# Side-chain replacements in a nanobody against NTHI1129

The target is the UPF0270 protein NTHI1129 from Haemophilus influenzae.

Target sequence: MIIPWQELEAETLDNIVESVILREGTDYGIEELSLNQKKQLLLTQIRNGIALIVWSELHESIDIKNKTEFLKQECKEQECQMN

Starting nanobody, numbered sequentially rather than by an antibody scheme: EVQLLESGGGEVQPGGSLRLSCAASGFTFSSSIMSWYRQAPGKQREWVSTIFKTGSTQYAESVKGRFTISRDNAKNTLYLQMSSLRAEDTAVYYCAKMHITSDGGIYYARPYWGQGTLVTVKP

Here is the predicted structure of the unmutated complex.
């Protein structure tokens, strides 16, 4: 299930974003991004609809997934329309 | 204390309709995320639908187009309008208040359950 980011309190959204960044590990670029920079980048992606907040019924957990990646996974389980 | 009381269940024929209600108290209903769940005999409880504080809704694929979740914030009441009912919709239906918690650096949305109301779809 997708949770619209607008339904979350700003503090809750910020904390979820931070928790996901801390779980996903380290930078591998020439310039390292700070935690705050990573948070702002991911928040921008969420607000623009590039990343989705997803709730797992089975685990009851909240995670953040790339929209294109999420939709491709949905297609694998069902016949996709190309349109 | 969160209190949720479902009503409106009963027996109905296939293709029929029922409207479930859930009276809520002990929390600020208008700012809550509310859900319906159901549990058929011998099966695990499953998510049916969620309504967010802005009125945005989402549905399980199995009920999409047949069920409508709604809320009345003035009456502190959650509704589920069920139509085109099928035998597989037979279940105890639970009202749920979703609350967000964290544990071990992972965030969760978990339900507080009502008592449940039985819906039986019989031929």
């Amino acid at each position: 299930m997708i949770i619209p980011w607008q339904e979350l309190e700003a503090e809750t959204l910020d904390n979820i974003v931070e928790s996901v960044i801390l779980r996903e590990g380290t930078d591998y670029g020439i310039e390292e991004l700070s935690l705050n920079q990573k948070k702002q980048l991911l928040l921008t992606q969420i607000r623009n609809g590039i990343a989705l907040i997803v709730w797992s019924e089975l685990h009851e957990s909240i995670d953040i997934k790339n929209k294109t990646e999420f939709l491709k996974q949905e297609c694998k389980e069902q016949e996709c329309q190309m349109n | 204390e969160v209190q949720l009381l479902e009503s409106g269940g009963g027996e109905v024929q296939p293709g029929g309709s029922l409207r479930l209600s859930c009276a809520a108290s002990g929390f600020t209903f208008s700012s809550s995320i509310m859900s319906w769940y159901r549990q058929a005999p011998g099966k695990q409880r499953e998510w049916v639908s969620t309504i967010f504080k802005t009125g945005s809704t989402q549905y399980a694929e199995s009920v999409k187009g047949r069920f409508t979740i709604s809320r009345d914030n003035a009456k502190n009441t959650l509704y589920l309008q069920m139509s085109s009912l099928r035998a597989e919709d037979t279940a105890v239906y639970y009202c749920a208040k979703m609350h967000i918690t964290s544990d071990g650096g992972i965030y969760y949305a978990r339900p507080y359950w009502g008592q449940g109301t039985l819906v039986t779809v019989k031929p």

All structures and binding outcomes here are computed predictions, and none has been tested by experiment.

1. The starting nanobody is the first baseline. This variant has tyrosine in place of Thr54 in CDR2 and serine in place of Tyr107 in CDR3. Thr54 hydrogen-bonds to target Glu7, while Tyr107 lies against target Asn15, Ile16, Ser19 and Ile62. Against the target, the variant is predicted to perform far worse than the baseline and is dropped. The model finds no reliable placement for it. Removing a ring that spans a target helix and strand is a plausible cause, but the two replacements cannot be separated.

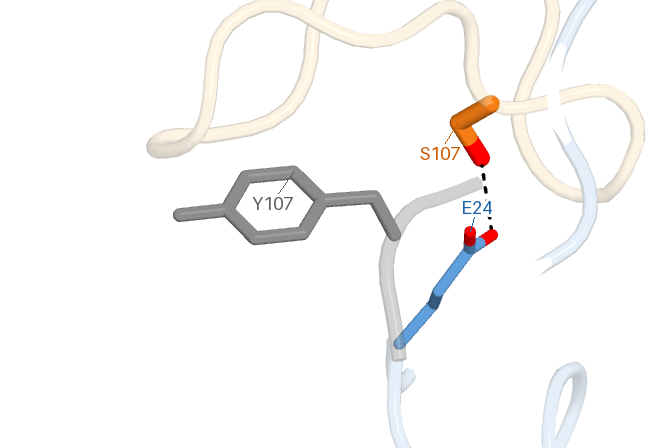
Serine in place of Tyr107 near target Glu24, with the old binder overlaid on the new pose (old side chain gray, new one orange, target residues blue). In every panel, a dashed line is a polar contact in that particular model; some don't hold up in repeat predictions, and the text doesn't count them.

2. Tyrosine goes in place of Phe52, a CDR2 residue that rests on target Pro4 and Glu7. In this variant, the modeled binding is about as strong as in the baseline, so phenylalanine stays. The new ring keeps both contacts, suggesting that its hydroxyl adds little. Elsewhere, binder Arg45 gains a salt bridge to target Glu60, while binder Glu61 approaches the like charge of target Glu79.

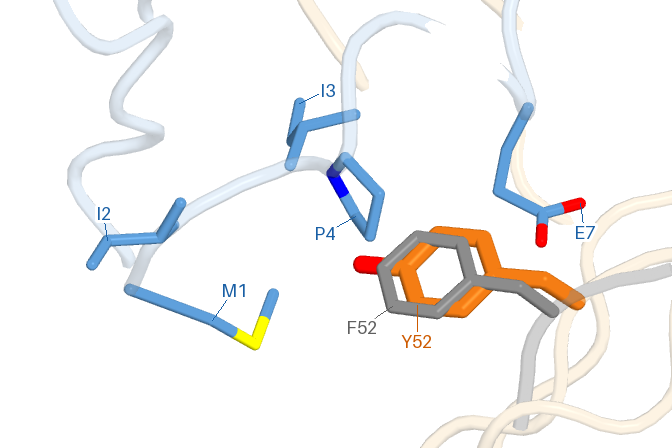
Tyrosine in place of Phe52, with target Met1 to Pro4 and Glu7.

3. CDR3 receives tyrosine in place of Gly105 and leucine in place of Tyr107. The glycine backbone hydrogen-bonds to target Arg23, and Tyr107 covers target Asn15, Ile16, Ser19 and Ile62. The prediction for this pair is far worse binding, and neither replacement is kept. The complex is too uncertain for new contacts to be read. Added bulk at 105, loss of the flat ring at 107, or both may be responsible.

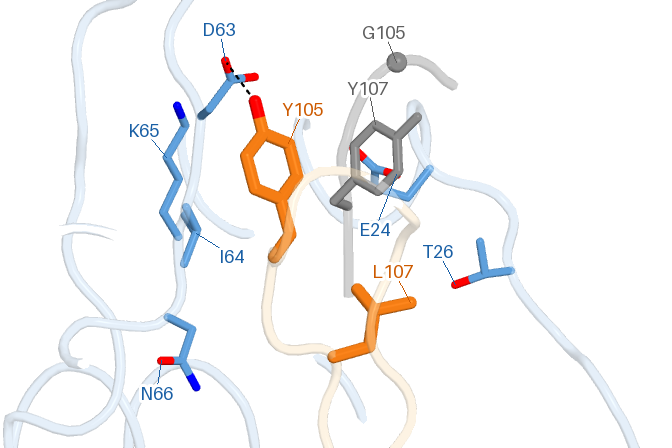
Leucine in place of Tyr107 and tyrosine in place of Gly105, with the old binder overlaid on the new pose beside target Glu24, Thr26 and Asp63 to Asn66.

4. Arginine goes in place of Gln58 in CDR2, which touches target Met1 and hydrogen-bonds to the backbone of target Ile2. Predicted binding improves relative to the baseline, and Arg58 is carried forward. Arginine preserves both interactions and also reaches target Pro4, although binder Trp47 loses a backbone hydrogen bond to target Glu57. The longer side chain probably helps by covering more of the target's N-terminal segment while still donating a hydrogen bond.

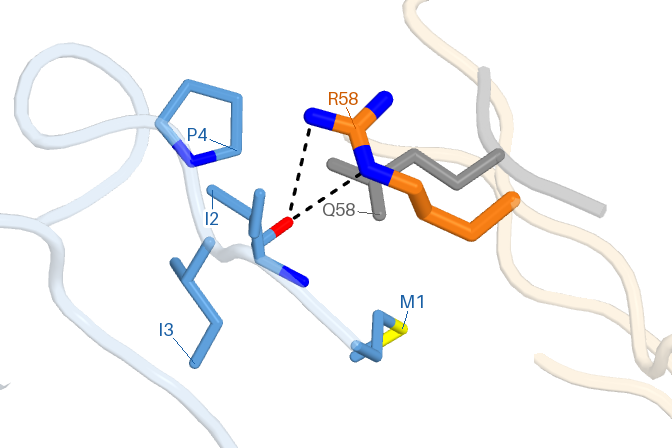
Arginine in place of Gln58, with target Met1, Ile2, Ile3 and Pro4.

5. This variant has tyrosine in place of Lys53 in CDR2 and asparagine in place of Gly105. In the baseline, Lys53 contacts target Glu7 and forms a salt bridge with target Glu9, while Gly105 bonds to target Arg23. With these replacements, the predicted affinity falls, and the baseline stands. Tyr53 still contacts Glu7 but lacks the salt bridge, and Asn105 shifts to target Ser19 and Leu22. Binder Trp47, Phe52 and Ile100 also lose some packing. Either the missing charge or a displaced CDR3 could account for the decline.

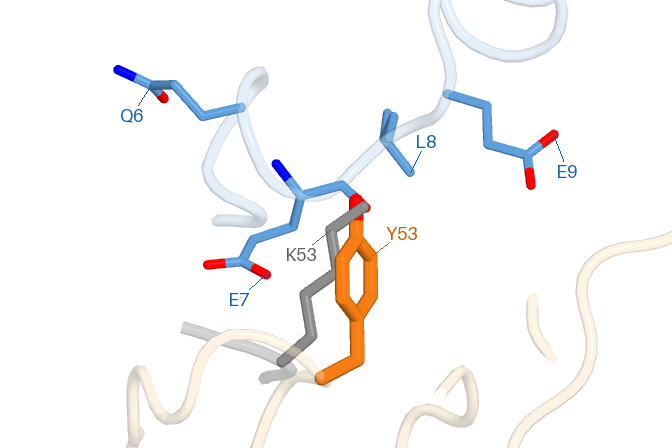
Tyrosine in place of Lys53, with target Gln6 to Glu9.

6. Methionine goes in place of Ile100, a CDR3 residue lying against target Thr12 and Ile62. The variant is expected to perform worse against the target than the baseline and is set aside. Methionine keeps both contacts and adds target Ile16, but binder Gly105 loses its bond to target Arg23 and binder Tyr107 its packing against Ile62. The contacts alone do not settle the cause; compact, branched isoleucine may simply fit better than a flexible chain.

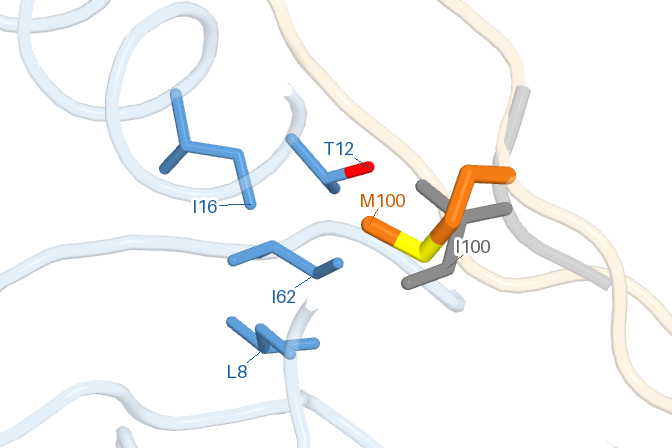
Methionine in place of Ile100, with target Leu8, Thr12, Ile16 and Ile62.

7. Asparagine goes in place of Arg58, and leucine in place of Ala109 in CDR3. Arg58 engages target Met1, Ile2 and Pro4. Ala109 touches target Trp55, and its backbone bonds to target Trp55 and Glu60. In this variant, the computed binding is about as strong as in the baseline, which is retained. Asn58 holds only Met1, whereas Leu109 keeps the alanine's interactions and adds target Ile62. A loss at one position may be canceling a gain at the other.

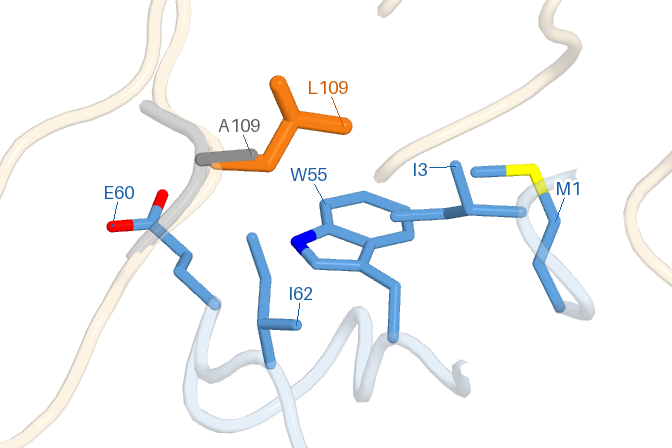
Leucine in place of Ala109, with target Met1, Ile3, Trp55, Glu60 and Ile62.

8. Histidine goes in place of Tyr107, whose partners are target Asn15, Ile16, Ser19 and Ile62. The prediction for this replacement is worse binding, so tyrosine stays. Histidine maintains the backbone hydrogen bond with Ile62 but no longer reaches Ser19, and binder Gly105 releases target Arg23. A smaller, more polar ring probably covers this partly hydrophobic surface less well.

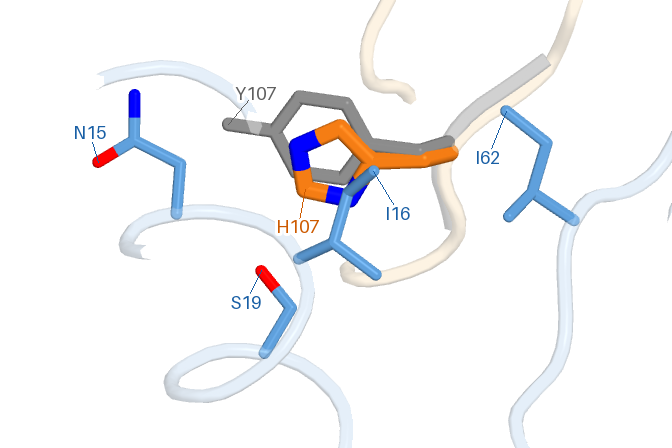
Histidine in place of Tyr107, with target Asn15, Ile16, Ser19 and Ile62.

9. This variant has arginine in place of Lys53, the salt-bridge partner of target Glu9, and asparagine in place of Ile106, a CDR3 residue leaning on target Arg23. Modeled binding weakens relative to the baseline, and the pair is dropped. Arg53 bonds to the backbone of target Gln6 and Glu7 instead of pairing with Glu9. Asn106 hydrogen-bonds to Arg23, while binder Gly105 loses its own bond there and binder Thr50 leaves target Met1. The lost salt bridge may matter, although this variant cannot isolate it.

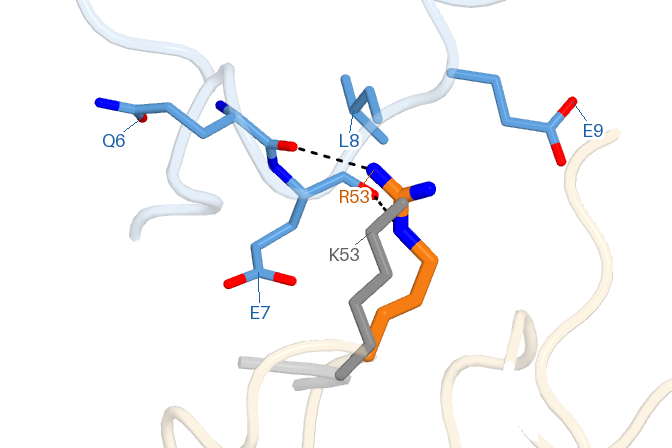
Arginine in place of Lys53, with target Gln6 to Glu9.

10. Isoleucine goes in place of Tyr107, the ring spanning target Asn15, Ile16, Ser19 and Ile62. With this replacement, the predicted affinity falls, and the baseline is unchanged. Ile107 keeps the backbone bond to Ile62 but loses Asn15. Packing also shifts elsewhere, with gains at binder Tyr37, Met98 and Ile100 and losses at binder Trp47 and Thr50. Hydrophobic character alone seems unable to substitute for the shape and reach of tyrosine.

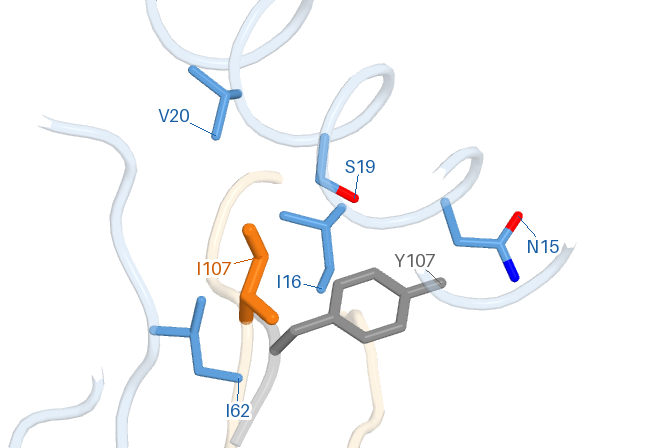
Isoleucine in place of Tyr107, with target Asn15, Ile16, Ser19, Val20 and Ile62.

11. Histidine goes in place of Phe52, and asparagine in place of Pro111 in CDR3. In this baseline, Phe52 nestles against target Met1, Ile3, Pro4 and Glu7, while Pro111 only grazes target Glu60. Against the target, the variant is predicted to perform far worse and is discarded. No dependable binding geometry emerges. A polar ring may suit the largely nonpolar patch poorly, or removing proline may loosen CDR3.

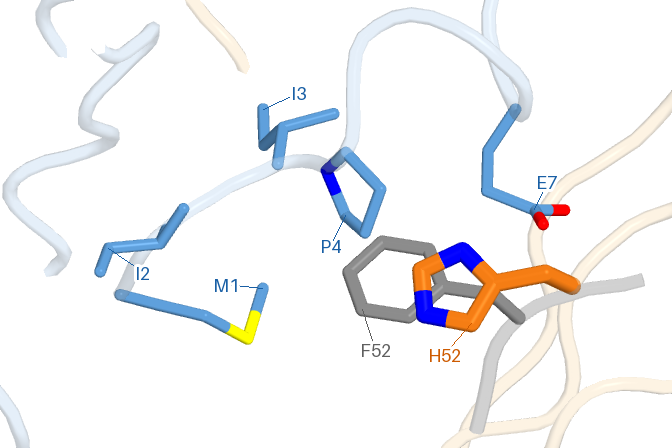
Histidine in place of Phe52, with target Met1 to Pro4 and Glu7.

12. Leucine goes in place of Thr54, which touches target Glu7 and hydrogen-bonds to it through both backbone and side chain. In this variant, the expected binding is about as strong as in the baseline, and leucine is not adopted. Leu54 keeps the backbone bond and lies against target Gln6 and Glu7. Binder Ser56 now hydrogen-bonds to Glu7, which may compensate for the missing threonine hydroxyl.

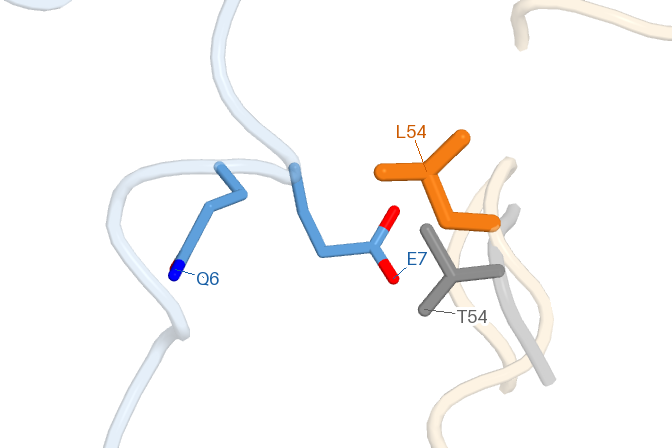
Leucine in place of Thr54, with target Gln6 and Glu7.

13. This variant combines serine in place of Thr54, which bonds to target Glu7, with leucine in place of Ala109, which engages target Trp55 and Glu60. The prediction is better binding, and both replacements enter the baseline. Ser54 gives up some packing but retains the hydrogen bonds to Glu7. Leu109 again adds target Ile62 without disturbing its backbone bonds. Fuller hydrophobic packing, this time with binder Arg58 present, is a reasonable explanation, though serine may also contribute.

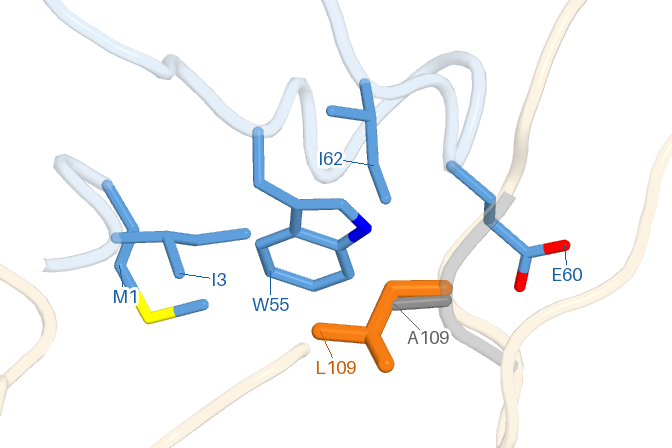
Leucine in place of Ala109, with target Met1, Ile3, Trp55, Glu60 and Ile62.

14. Asparagine alone goes in place of Ile106, which rests against target Arg23. Computed binding is essentially unchanged relative to the baseline, so isoleucine remains. Asn106 hydrogen-bonds to Arg23, perhaps offsetting the loss of binder Gly105's bond to that residue and of binder Tyr107's packing against target Ile62. This tolerance points to Arg53 as the likelier liability in variant 9, although the baselines differ.

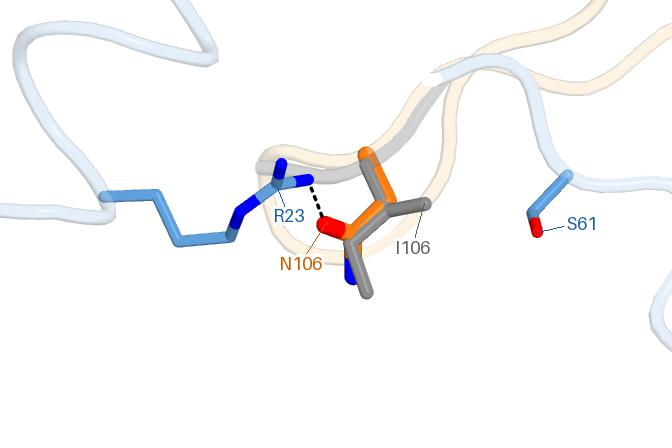
Asparagine in place of Ile106, with target Arg23 and Ser61.

15. Threonine goes in place of Ser31, a CDR1 residue without a lasting target contact, and arginine in place of Ile106, beside target Arg23. With this pair, the predicted affinity stays about where it was, and the baseline is kept. Thr31 likewise finds no stable partner. Arg106 still lies against Arg23 and forms a salt bridge with target Asp63. Repulsion between the two arginines may offset that attraction.

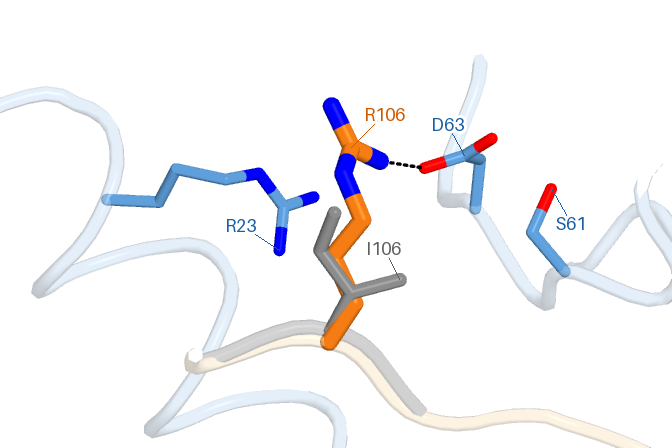
Arginine in place of Ile106, with target Arg23, Ser61 and Asp63.

16. Arginine in place of Ile106, the neighbor of target Arg23, is now paired with threonine in place of Ser56, a CDR2 residue that only brushes target Pro4 and Glu7. The variant is predicted to perform slightly better against the target and becomes the baseline. Arg106 again pairs with target Asp63 while lying near Arg23, and Thr56 remains marginal. Comparison with variant 15 hints at a role for Thr56, but the contacts do not explain the small gain.

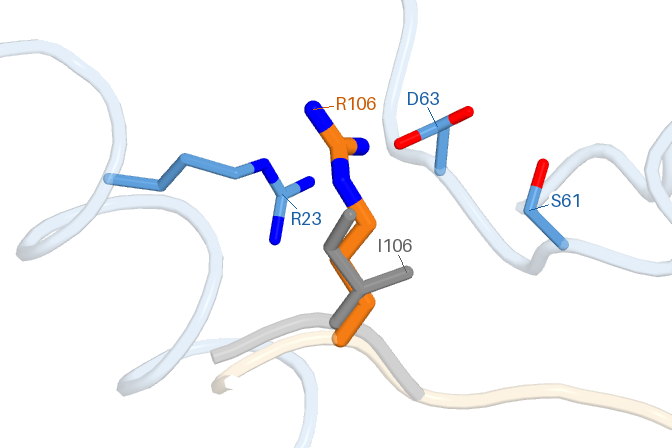
Arginine in place of Ile106, shown beside target Arg23, Ser61 and Asp63.

17. Glutamate goes in place of Thr56, at the edge of target Pro4 and Glu7, and phenylalanine in place of Tyr107, against target Asn15, Ile16, Ser19 and Ile62. In this variant, the modeled binding is probably weaker than in the baseline, and neither replacement is kept. Phe107 reproduces the tyrosine's contacts, while Glu56 only skims Pro4. Binder Lys53 loses its salt bridge to target Glu9, and binder Trp47 and Ile100 also lose interactions. A negative charge near the acidic Glu7 may be unfavorable, but the missing tyrosine hydroxyl could matter too.

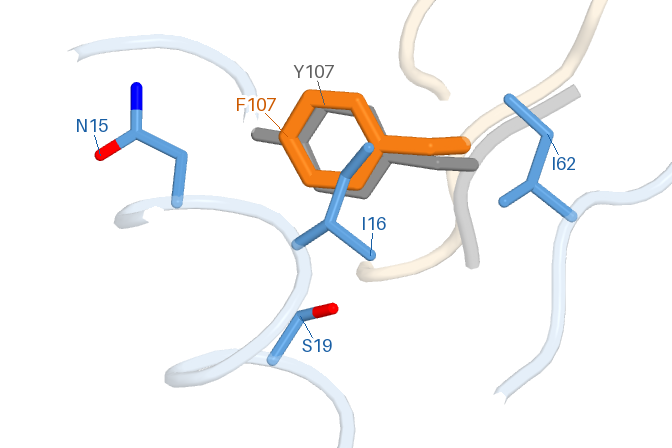
Phenylalanine in place of Tyr107, with target Asn15, Ile16, Ser19 and Ile62.

The best design overall is variant 16, which differs from the start by Ser54, Thr56, Arg58, Arg106 and Leu109. It is predicted to bind far better than the starting nanobody, with moderate confidence in the modeled interface.

Final sequence: EVQLLESGGGEVQPGGSLRLSCAASGFTFSSSIMSWYRQAPGKQREWVSTIFKSGTTRYAESVKGRFTISRDNAKNTLYLQMSSLRAEDTAVYYCAKMHITSDGGRYYLRPYWGQGTLVTVKP

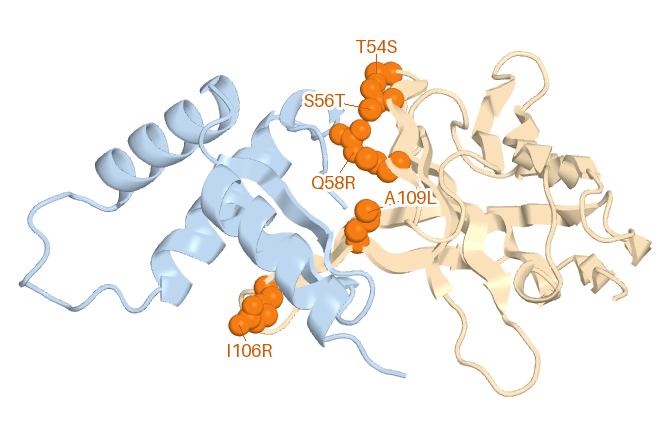
The final complex, with the target pale blue, the binder pale orange and the side chains that differ from the start as orange spheres.

The predictions favor a binder that grips two regions of this target. At the target's N-terminal segment, supported by binder Trp47 and Thr50, they favor phenylalanine or tyrosine at binder position 52 and the long hydrogen-bond donor arginine at 58. Lysine at 53 pairs with target Glu9. A small hydroxyl side chain at 54 suits target Glu7, although leucine is tolerated.

Across the target's helix and strands, the predictions favor isoleucine at binder position 100, tyrosine at 107 and, in combination with Ser54, leucine at 109, all meeting target Ile62. Backbone hydrogen bonds from 107 and 109 align CDR3 with the target, while binder Met98 meets target Trp55 and binder Arg110 pairs with target Glu60. Position 106 accepts varied chemistry, including an arginine that reaches target Asp63.

The predictions argue against histidine or nonaromatic residues at 107 and methionine at 100. With less certainty, because the evidence comes from paired replacements, they also discourage replacing Lys53, enlarging Gly105, shortening Arg58, placing an acid at 56, and combining histidine at 52 with the loss of Pro111.